Q: What is the target, and where does the antibody Fv sit on it?

The target sequence is: MGGLMHSTTTAFTHRGYLLNCAPARASDGSFQPYVVISRSSDGELVANRFFPSDLHFNDEDSAIAHARDWAVRWIDASSLTI

The starting Fv is: VH: EVKLLESGGGLVQPGGSQKLSCAASGFNFSKFFMSWVRQAPGKGLEWIGEIDFDGSLKNYTPSLKDKFIISRDNAKNTLYLQMSKVRSEDTALYYCAREYKTAFDYWGQGTTLTVSS VL: DIVMTQAAFSNPVTLGTSASISCRSSKSLVLSNGKTLLYWYLQKPGQSPQLLIYQLSNRYSGVPDRFSSSGSGTDFTLRISRVEAEDVGVYYCAQQYSAPFTFGGGTKLEIK

Predicted structure:
Amino acid sequence: MGGLMHSTTTAFTHRGYLLNCAPARASDGSFQPYVVISRSSDGELVANRFFPSDLHFNDEDSAIAHARDWAVRWIDASSLTI
Amino acid sequence: EVKLLESGGGLVQPGGSQKLSCAASGFNFSKFFMSWVRQAPGKGLEWIGEIDFDGSLKNYTPSLKDKFIISRDNAKNTLYLQMSKVRSEDTALYYCAREYKTAFDYWGQGTTLTVSS
Amino acid sequence: DIVMTQAAFSNPVTLGTSASISCRSSKSLVLSNGKTLLYWYLQKPGQSPQLLIYQLSNRYSGVPDRFSSSGSGTDFTLRISRVEAEDVGVYYCAQQYSAPFTFGGGTKLEIK
Repeated sequence: MGGLMHSTTTAFTHRGYLLNCAPARASDGSFQPYVVISRSSDGELVANRFFPSDLHFNDEDSAIAHARDWAVRWIDASSLTI
Repeated sequence: EVKLLESGGGLVQPGGSQKLSCAASGFNFSKFFMSWVRQAPGKGLEWIGEIDFDGSLKNYTPSLKDKFIISRDNAKNTLYLQMSKVRSEDTALYYCAREYKTAFDYWGQGTTLTVSS
Repeated sequence: DIVMTQAAFSNPVTLGTSASISCRSSKSLVLSNGKTLLYWYLQKPGQSPQLLIYQLSNRYSGVPDRFSSSGSGTDFTLRISRVEAEDVGVYYCAQQYSAPFTFGGGTKLEIK
């Protein structure tokens, strides 16, 4: 087995930021991507990002990955201090 | 010296289409979320929608979603609002705004759309 | 949608005295990390809105320290000490807790 077997992780770090990617739950029980981005050094909130209300996934890991991938791209591209 | 300048307003007929522009300068436009906000005469502020840094993600006020399309051209540092099937209720001053650390920290001067009967 | 409610007018104030502007949200604006996503904007006569306060109580760069904001998850107050003539305008509270982002109806500050 090339990967680790572990419980679903919703929080990540990237270039000095904490990414909380815990999904929102839609009314039908599906998962809507969602991310809160804070600066790790002082906890300053830099983004509270909702994804379109019609973007839902049946599995939690897909919603987490979608939000994480977006946040990583934004941090790498944005004016946020690295 | 962040500057946002809206243009493309004017008089339009009901049922017509209009495209508004917002020219950005003094910052790296391609790294920021942008929003459109409007203000009907004598009324308050109404958020229209937002677009993410590269245009991959958009959100709208639900009642406006089928009517307004936000887009951006990062090579031209320009934000757009495409409006279709306009009605008298769309008469307003239209602002673009930059989002920074969850706030709208810079606003343009606005461009006026007037929908005549 | 989160409804933001403000009175349309404050009591007229004398220059150099204090003013308070209230705002209520229909839902708590507190994130799980404890941050409150409540914002204040000022629209001076004939001008576009300008940011005053972000995330409940943080003054935006260049905003004088006579502006302050506090509140609970649903009840908020903007306070202006030593009101100056340049403070005249309409004050909007706003939430960016969830889309659609919404503004209060605005409270007009008037000088006697």

A: The target is a transcriptional regulator. The site spans a strand and its flanking loops, around L45 to F50, and a helix bearing W70, R73 and W74. Every structure and outcome here is computed, not measured. Binder residues carry VH or VL, unprefixed residues belong to the target, and numbering is sequential along each chain.

Q: What does VL L31F do in CDR-L1?

A: It is predicted to weaken binding greatly. The leucine rests against L45 and N48, whereas the phenylalanine candidate cannot be placed reliably on the target. The ring may be too bulky, though there are no dependable contacts to confirm that. The starting design remains the current lead.

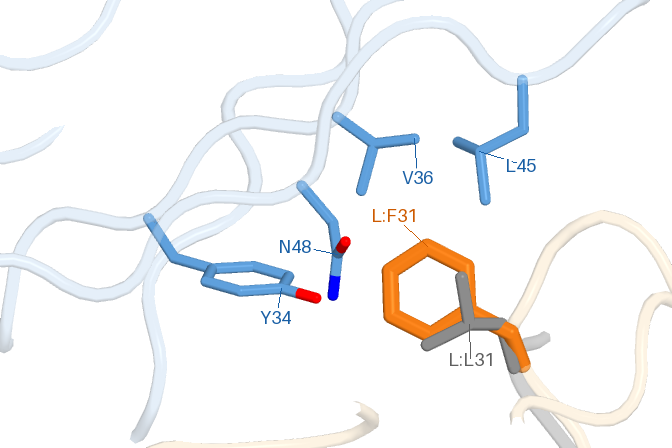
VL L31F is shown near Y34, V36, L45 and N48, with the old side chain gray, the new one orange and target residues blue. These views use one predicted model apiece and draw its polar contacts as dashes; the description keeps to bonds found in a majority of the models.

Q: And VH F33D, in CDR-H1?

A: The modelled interface improves, making this the current lead. Phenylalanine lies against R49, W70 and W74; aspartate instead forms a salt bridge with R49 and a hydrogen bond to W74. These polar partners seem to suit a small acid better than a ring. Elsewhere, VL A99 and VL F101 meet F50, while VH K31 loses its backbone hydrogen bond to W74.

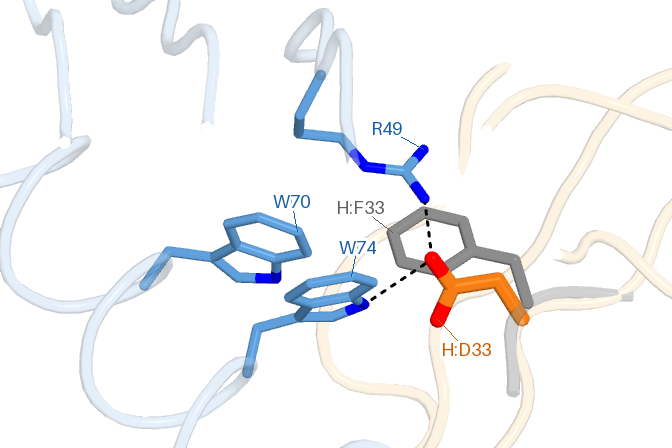
VH F33D is shown with target R49, W70 and W74.

Q: How does VH D33F + VL Q96A fare?

A: Computed binding goes down sharply, and the pair is dropped. The returning phenylalanine trades the bonds to R49 and W74 for packing, and VH E99 loses its salt bridge to R49. In CDR-L3, alanine keeps the backbone hydrogen bond to N48, so the reversion is the likelier cause, though a cost from VL Q96A cannot be excluded.

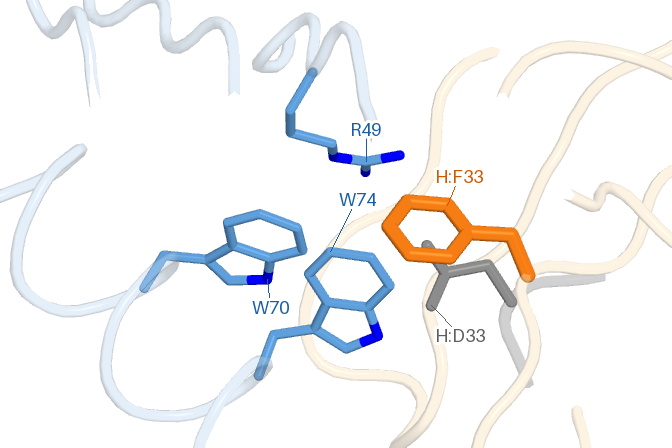
VH D33F appears beside target R49, W70 and W74.

Q: What about tyrosine there, VH D33Y?

A: Predicted binding is much weaker, and no trustworthy bound arrangement emerges. Tyrosine can form hydrogen bonds, but it is large and uncharged, so it probably cannot replace aspartate beside R49. The current lead stands.

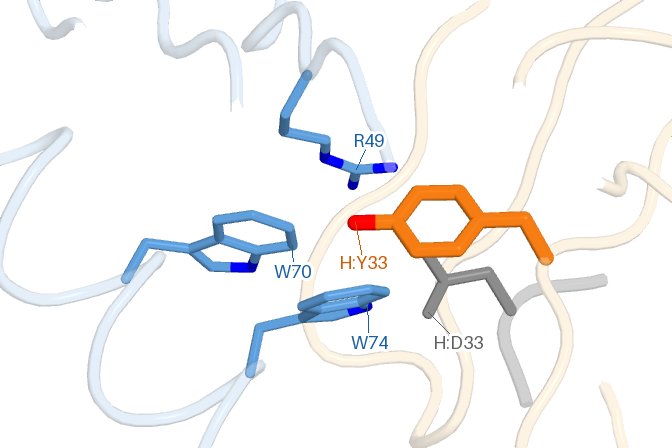
VH D33Y is drawn with target R49, W70 and W74.

Q: What happens with VH E99I + VL K35Y?

A: The pair is predicted to strengthen binding, and both mutations are kept. In CDR-H3, isoleucine gives up a salt bridge to R49 and makes no lasting contact. In CDR-L1, where lysine lies against L45, tyrosine covers G43, E44 and L45 and hydrogen bonds to the G43 backbone. VH K31 and VH Y100 also reach S79. The added contacts may outweigh the lost bridge, but neither mutation can be credited alone.

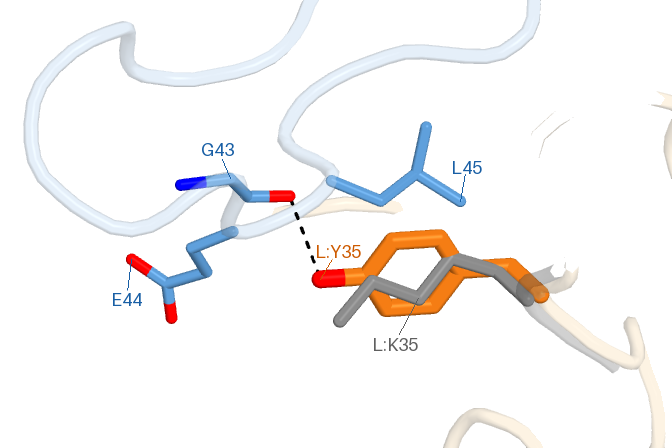
VL K35Y is shown with target G43, E44 and L45.

Q: How does VL L31N compare?

A: Computed binding goes up, and this candidate becomes the current lead. The leucine, by now resting on V36, gives way to an asparagine that hydrogen bonds to N48. Its neighbours VL S32 and VL N33 gain hydrogen bonds to N20, and the latter also meets V36. A compact polar residue appears to seat this loop better, despite some losses elsewhere, including the bond from VH S56 to R73.

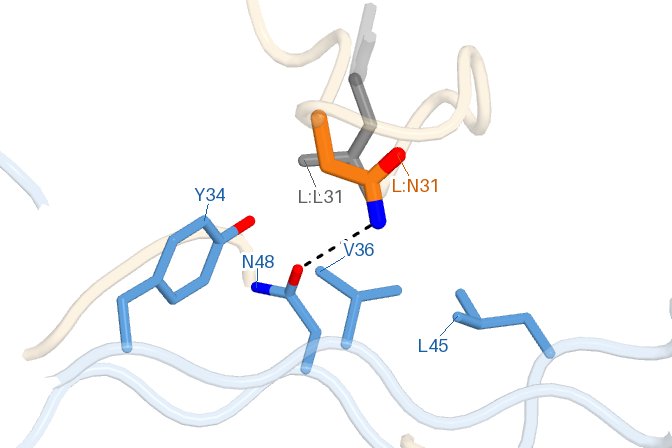
VL L31N appears among target Y34, V36, L45 and N48.

Q: What does VL Y35R change?

A: Predicted binding is about the same, so tyrosine stays. Arginine reproduces both the hydrogen bond to the G43 backbone and the contact with L45, suggesting that a long side chain can do this job without a ring.

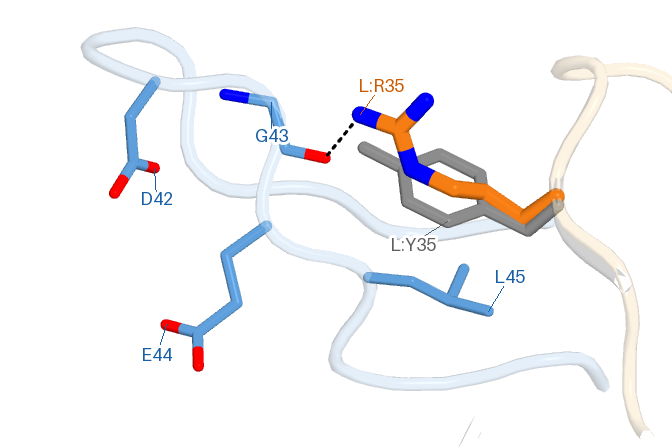
VL Y35R is drawn beside target D42, G43, E44 and L45.

Q: And VL S32L, in the same loop?

A: It is predicted to be harmless, but brings no gain and is not kept. Serine's hydrogen bond to N20 is replaced by leucine's packing against N20, Y34 and V36, which looks like an even trade.

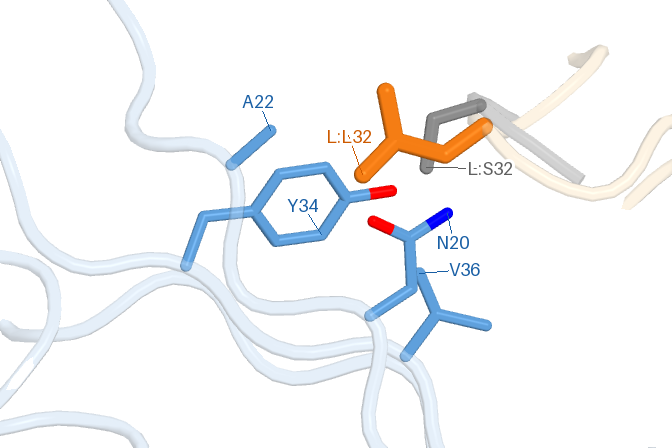
VL S32L is shown with target N20, A22, Y34 and V36.

Q: What comes of VL N31L + VL L37V?

A: The modelled interface deteriorates, so neither is adopted. Leucine at VL 31 contacts L45 and N48 but lacks the hydrogen bond to N48, and the loop's bonds to N20 disappear. At VL 37, leucine sits against L45 and N48, while the shorter valine only grazes L45. The reversion undoes an earlier gain; the valine's share is uncertain.

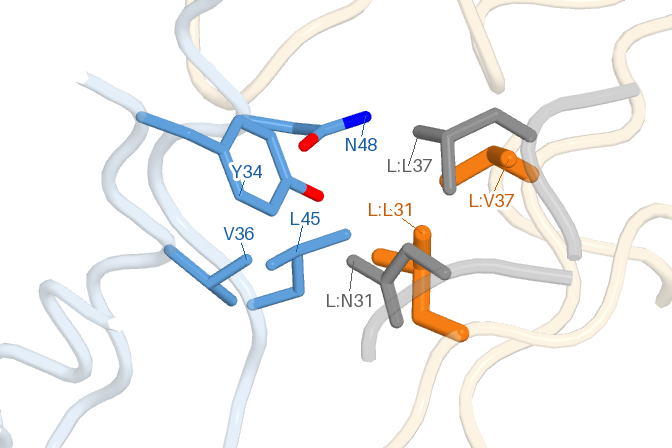
VL N31L + VL L37V is shown with target Y34, V36, L45 and N48.

Q: How about VH D33E + VH L57Y?

A: This pair is predicted to be harmful and is set aside. Glutamate retains the bonds to R49 and W74. In CDR-H2, however, leucine touches R49, F51 and W70, and tyrosine keeps only W70. VH F53 and VH D54 also lose hold of R73. Either larger side chain might displace that loop, so the blame cannot be assigned.

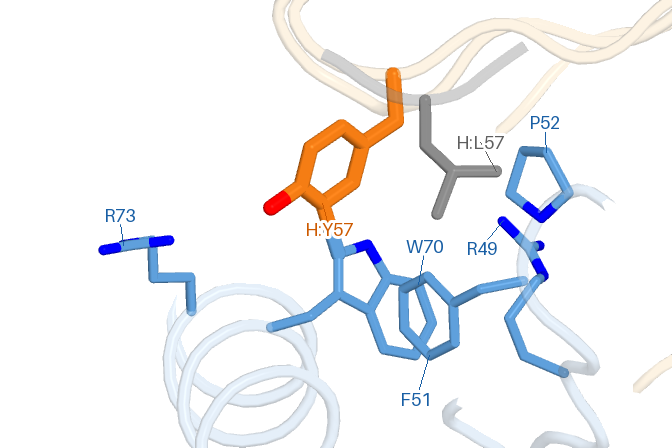
VH L57Y appears with target R49, F51, P52, W70 and R73.

Q: What is the effect of VL N33G?

A: Computed binding holds level, and the current lead is unchanged. Glycine loses asparagine's hydrogen bond to N20 and its contact with V36, and VL S32 lets go of N20 too. The bonds to N20 therefore seem dispensable.

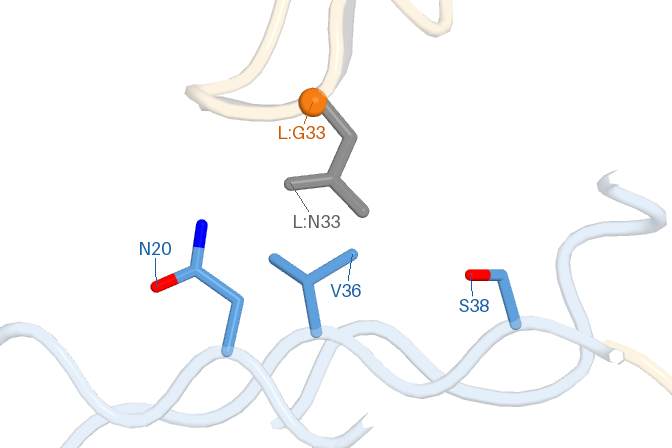
VL N33G is drawn near target N20, V36 and S38.

Q: And VH N28T, in CDR-H1?

A: It is predicted to be neutral and is not carried forward. Neither asparagine nor threonine engages the target consistently, as expected for a position outside the interface.

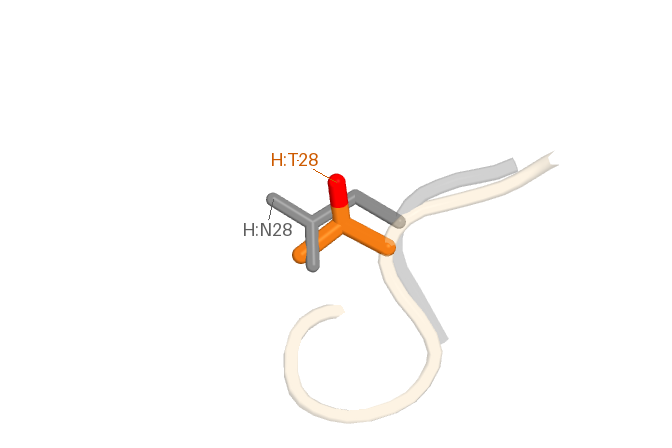
VH N28T is shown with no target residue close enough to draw.

Q: What does VH T102A + VL L37A do?

A: It is predicted to weaken binding severely, and is discarded. In CDR-H3, threonine fits against L45 and A47, whereas alanine merely brushes that stretch. Alanine at VL 37 loses leucine's contacts with L45 and N48, and the hydrogen bond from VL N31 to N48 goes too. Trimming both side chains probably leaves this central strand poorly covered, although their separate costs are unknown.

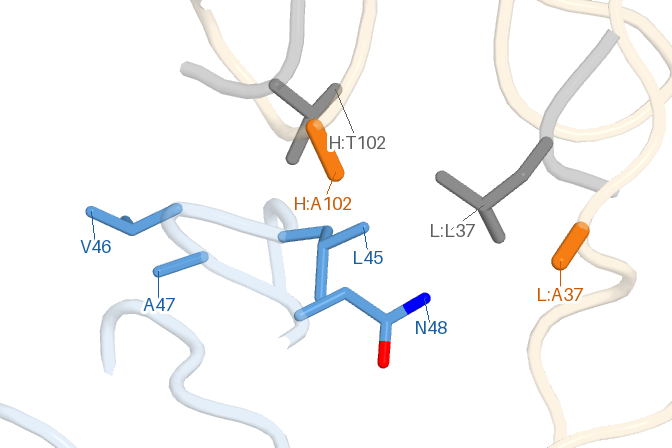
VH T102A + VL L37A is shown along target L45, V46, A47 and N48.

Q: How does VL Y35F + VL Y97W turn out?

A: The modelled interface is about as good as before, and the current lead stays. Phenylalanine keeps the L45 contact but has no hydroxyl to bond with G43. In CDR-L3, tryptophan matches tyrosine's backbone hydrogen bond to N48 and its packing against F50. The G43 bond seems optional, at least in this pairing.

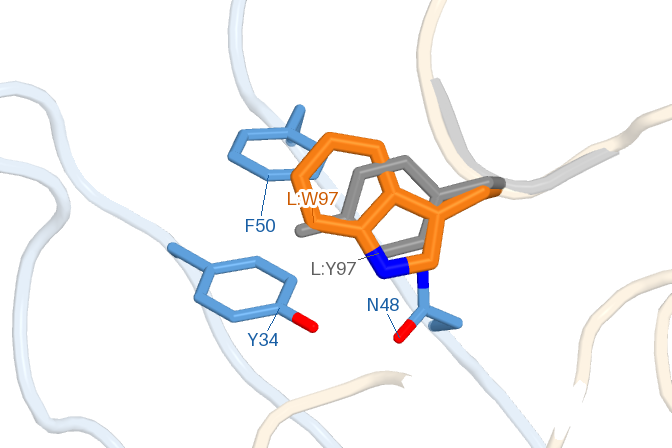
VL Y97W appears beside target Y34, N48 and F50.

Q: What about VH L57I + VL Y97R?

A: Predicted binding is stronger, and both mutations enter the current lead. Their own contacts do not explain it: isoleucine meets R49, F51 and W70 as leucine does, while arginine loses the backbone bond to N48 and only skims F50. The benefit may be indirect, since VL N31 gains a hydrogen bond to Y34, VL N33 settles against N20 and VL Y35 reaches V36. Which mutation is responsible is unresolved.

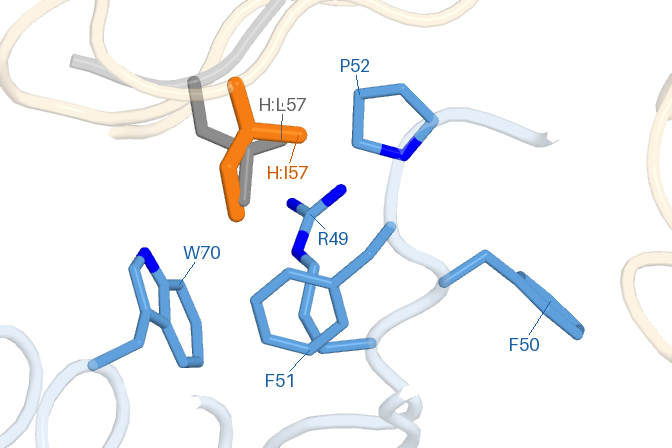
VH L57I is drawn with target R49, F50, F51, P52 and W70.

Q: What follows from VH S56E, in CDR-H2?

A: Computed binding is essentially unchanged, so serine is retained. Serine hardly reaches W70 and R73, whereas glutamate forms a salt bridge with R73. The cost of ordering and desolvating a flexible charged side chain may cancel that attraction.

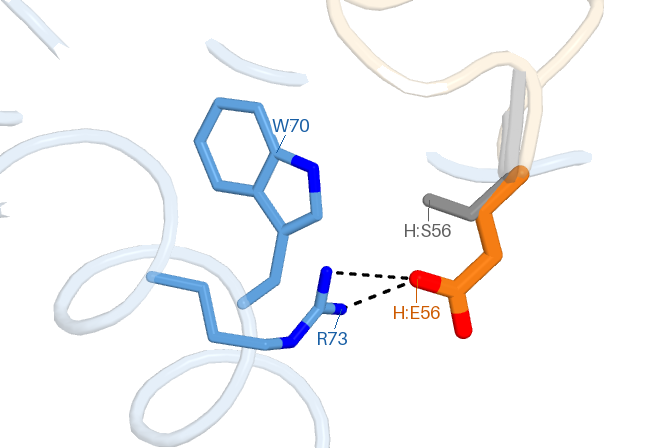
VH S56E is shown near target W70 and R73.

Q: And VL R97N?

A: Predicted binding stays much the same, and arginine remains. Both side chains make only glancing contact with F50, which suggests that arginine's charge is not needed here.

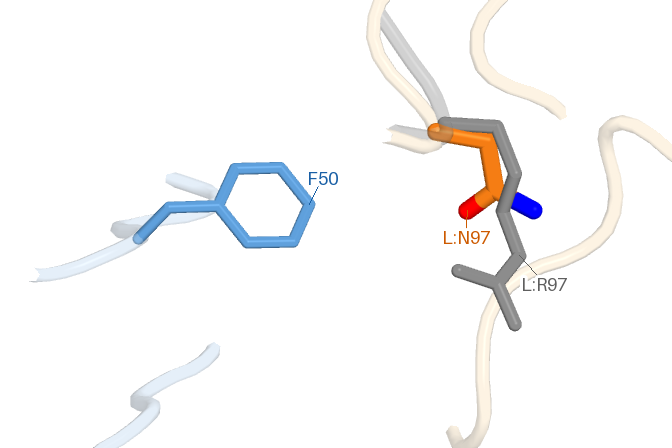
VL R97N appears next to target F50.

Q: How does VH D33F + VH F53M fare?

A: The modelled interface deteriorates greatly, and the candidate is rejected. Phenylalanine again sacrifices the polar bonds to R49 and W74. At VH 53 in CDR-H2, the original ring lies across R73, W74 and A77, while methionine meets W74 and S78. Losing aspartate fits the earlier pattern, but methionine may add to the damage.

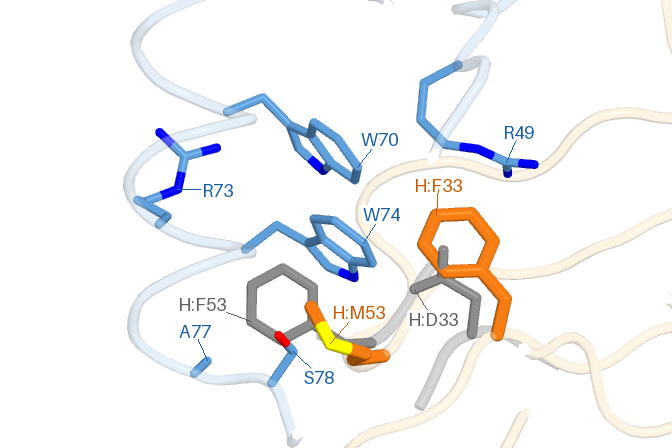
VH D33F + VH F53M is shown with target R49, W70, R73, W74, A77 and S78.

Q: Which design comes out best overall?

A: It carries VH F33D + VH L57I + VH E99I + VL L31N + VL K35Y + VL Y97R. Its predicted binding is far stronger than the starting design's, and its interface is modelled with confidence.

Its sequence is: VH: EVKLLESGGGLVQPGGSQKLSCAASGFNFSKFDMSWVRQAPGKGLEWIGEIDFDGSIKNYTPSLKDKFIISRDNAKNTLYLQMSKVRSEDTALYYCARIYKTAFDYWGQGTTLTVSS VL: DIVMTQAAFSNPVTLGTSASISCRSSKSLVNSNGYTLLYWYLQKPGQSPQLLIYQLSNRYSGVPDRFSSSGSGTDFTLRISRVEAEDVGVYYCAQQRSAPFTFGGGTKLEIK

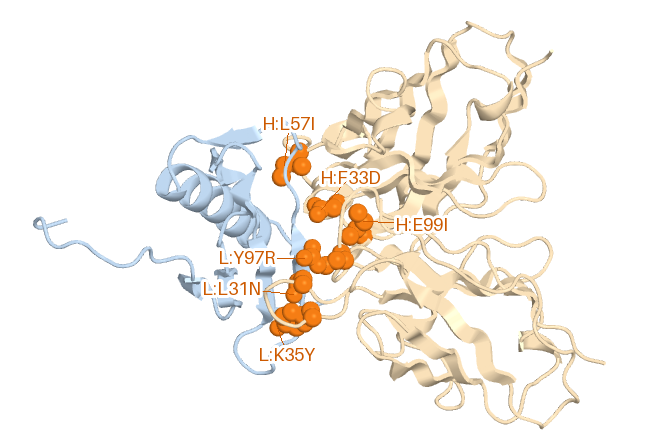
The final complex is shown with the target pale blue, the binder pale orange and side chains that differ from the start as orange spheres.

Q: So what does this target want from a binder?

A: The predictions most clearly favor a small acid at VH 33, pairing with R49 and bonding to W74. They also favor a compact polar residue at VL 31, where asparagine bonds to N48 and Y34. Around L45 to N48, they prefer side chains large enough to cover the strand, as VH T102 and VL L37 do together. At VL 35, tyrosine, arginine and phenylalanine all reach L45.

Toward the helix, the best design has a branched aliphatic residue at VH 57 and an aromatic at VH 53, though these positions change only in paired mutations. It also keeps salt bridges from VH E50 to R49, VH D54 to R73 and VH K101 to E44, whose importance is untested.

The predictions argue against aromatics at VH 33, phenylalanine or leucine at VL 31, and shrinking VH T102 and VL L37 together. The substitutions at VH 28, VH 56, VL 32 and VL 33 make little difference, so an extra contact at the rim does not by itself mean stronger predicted binding.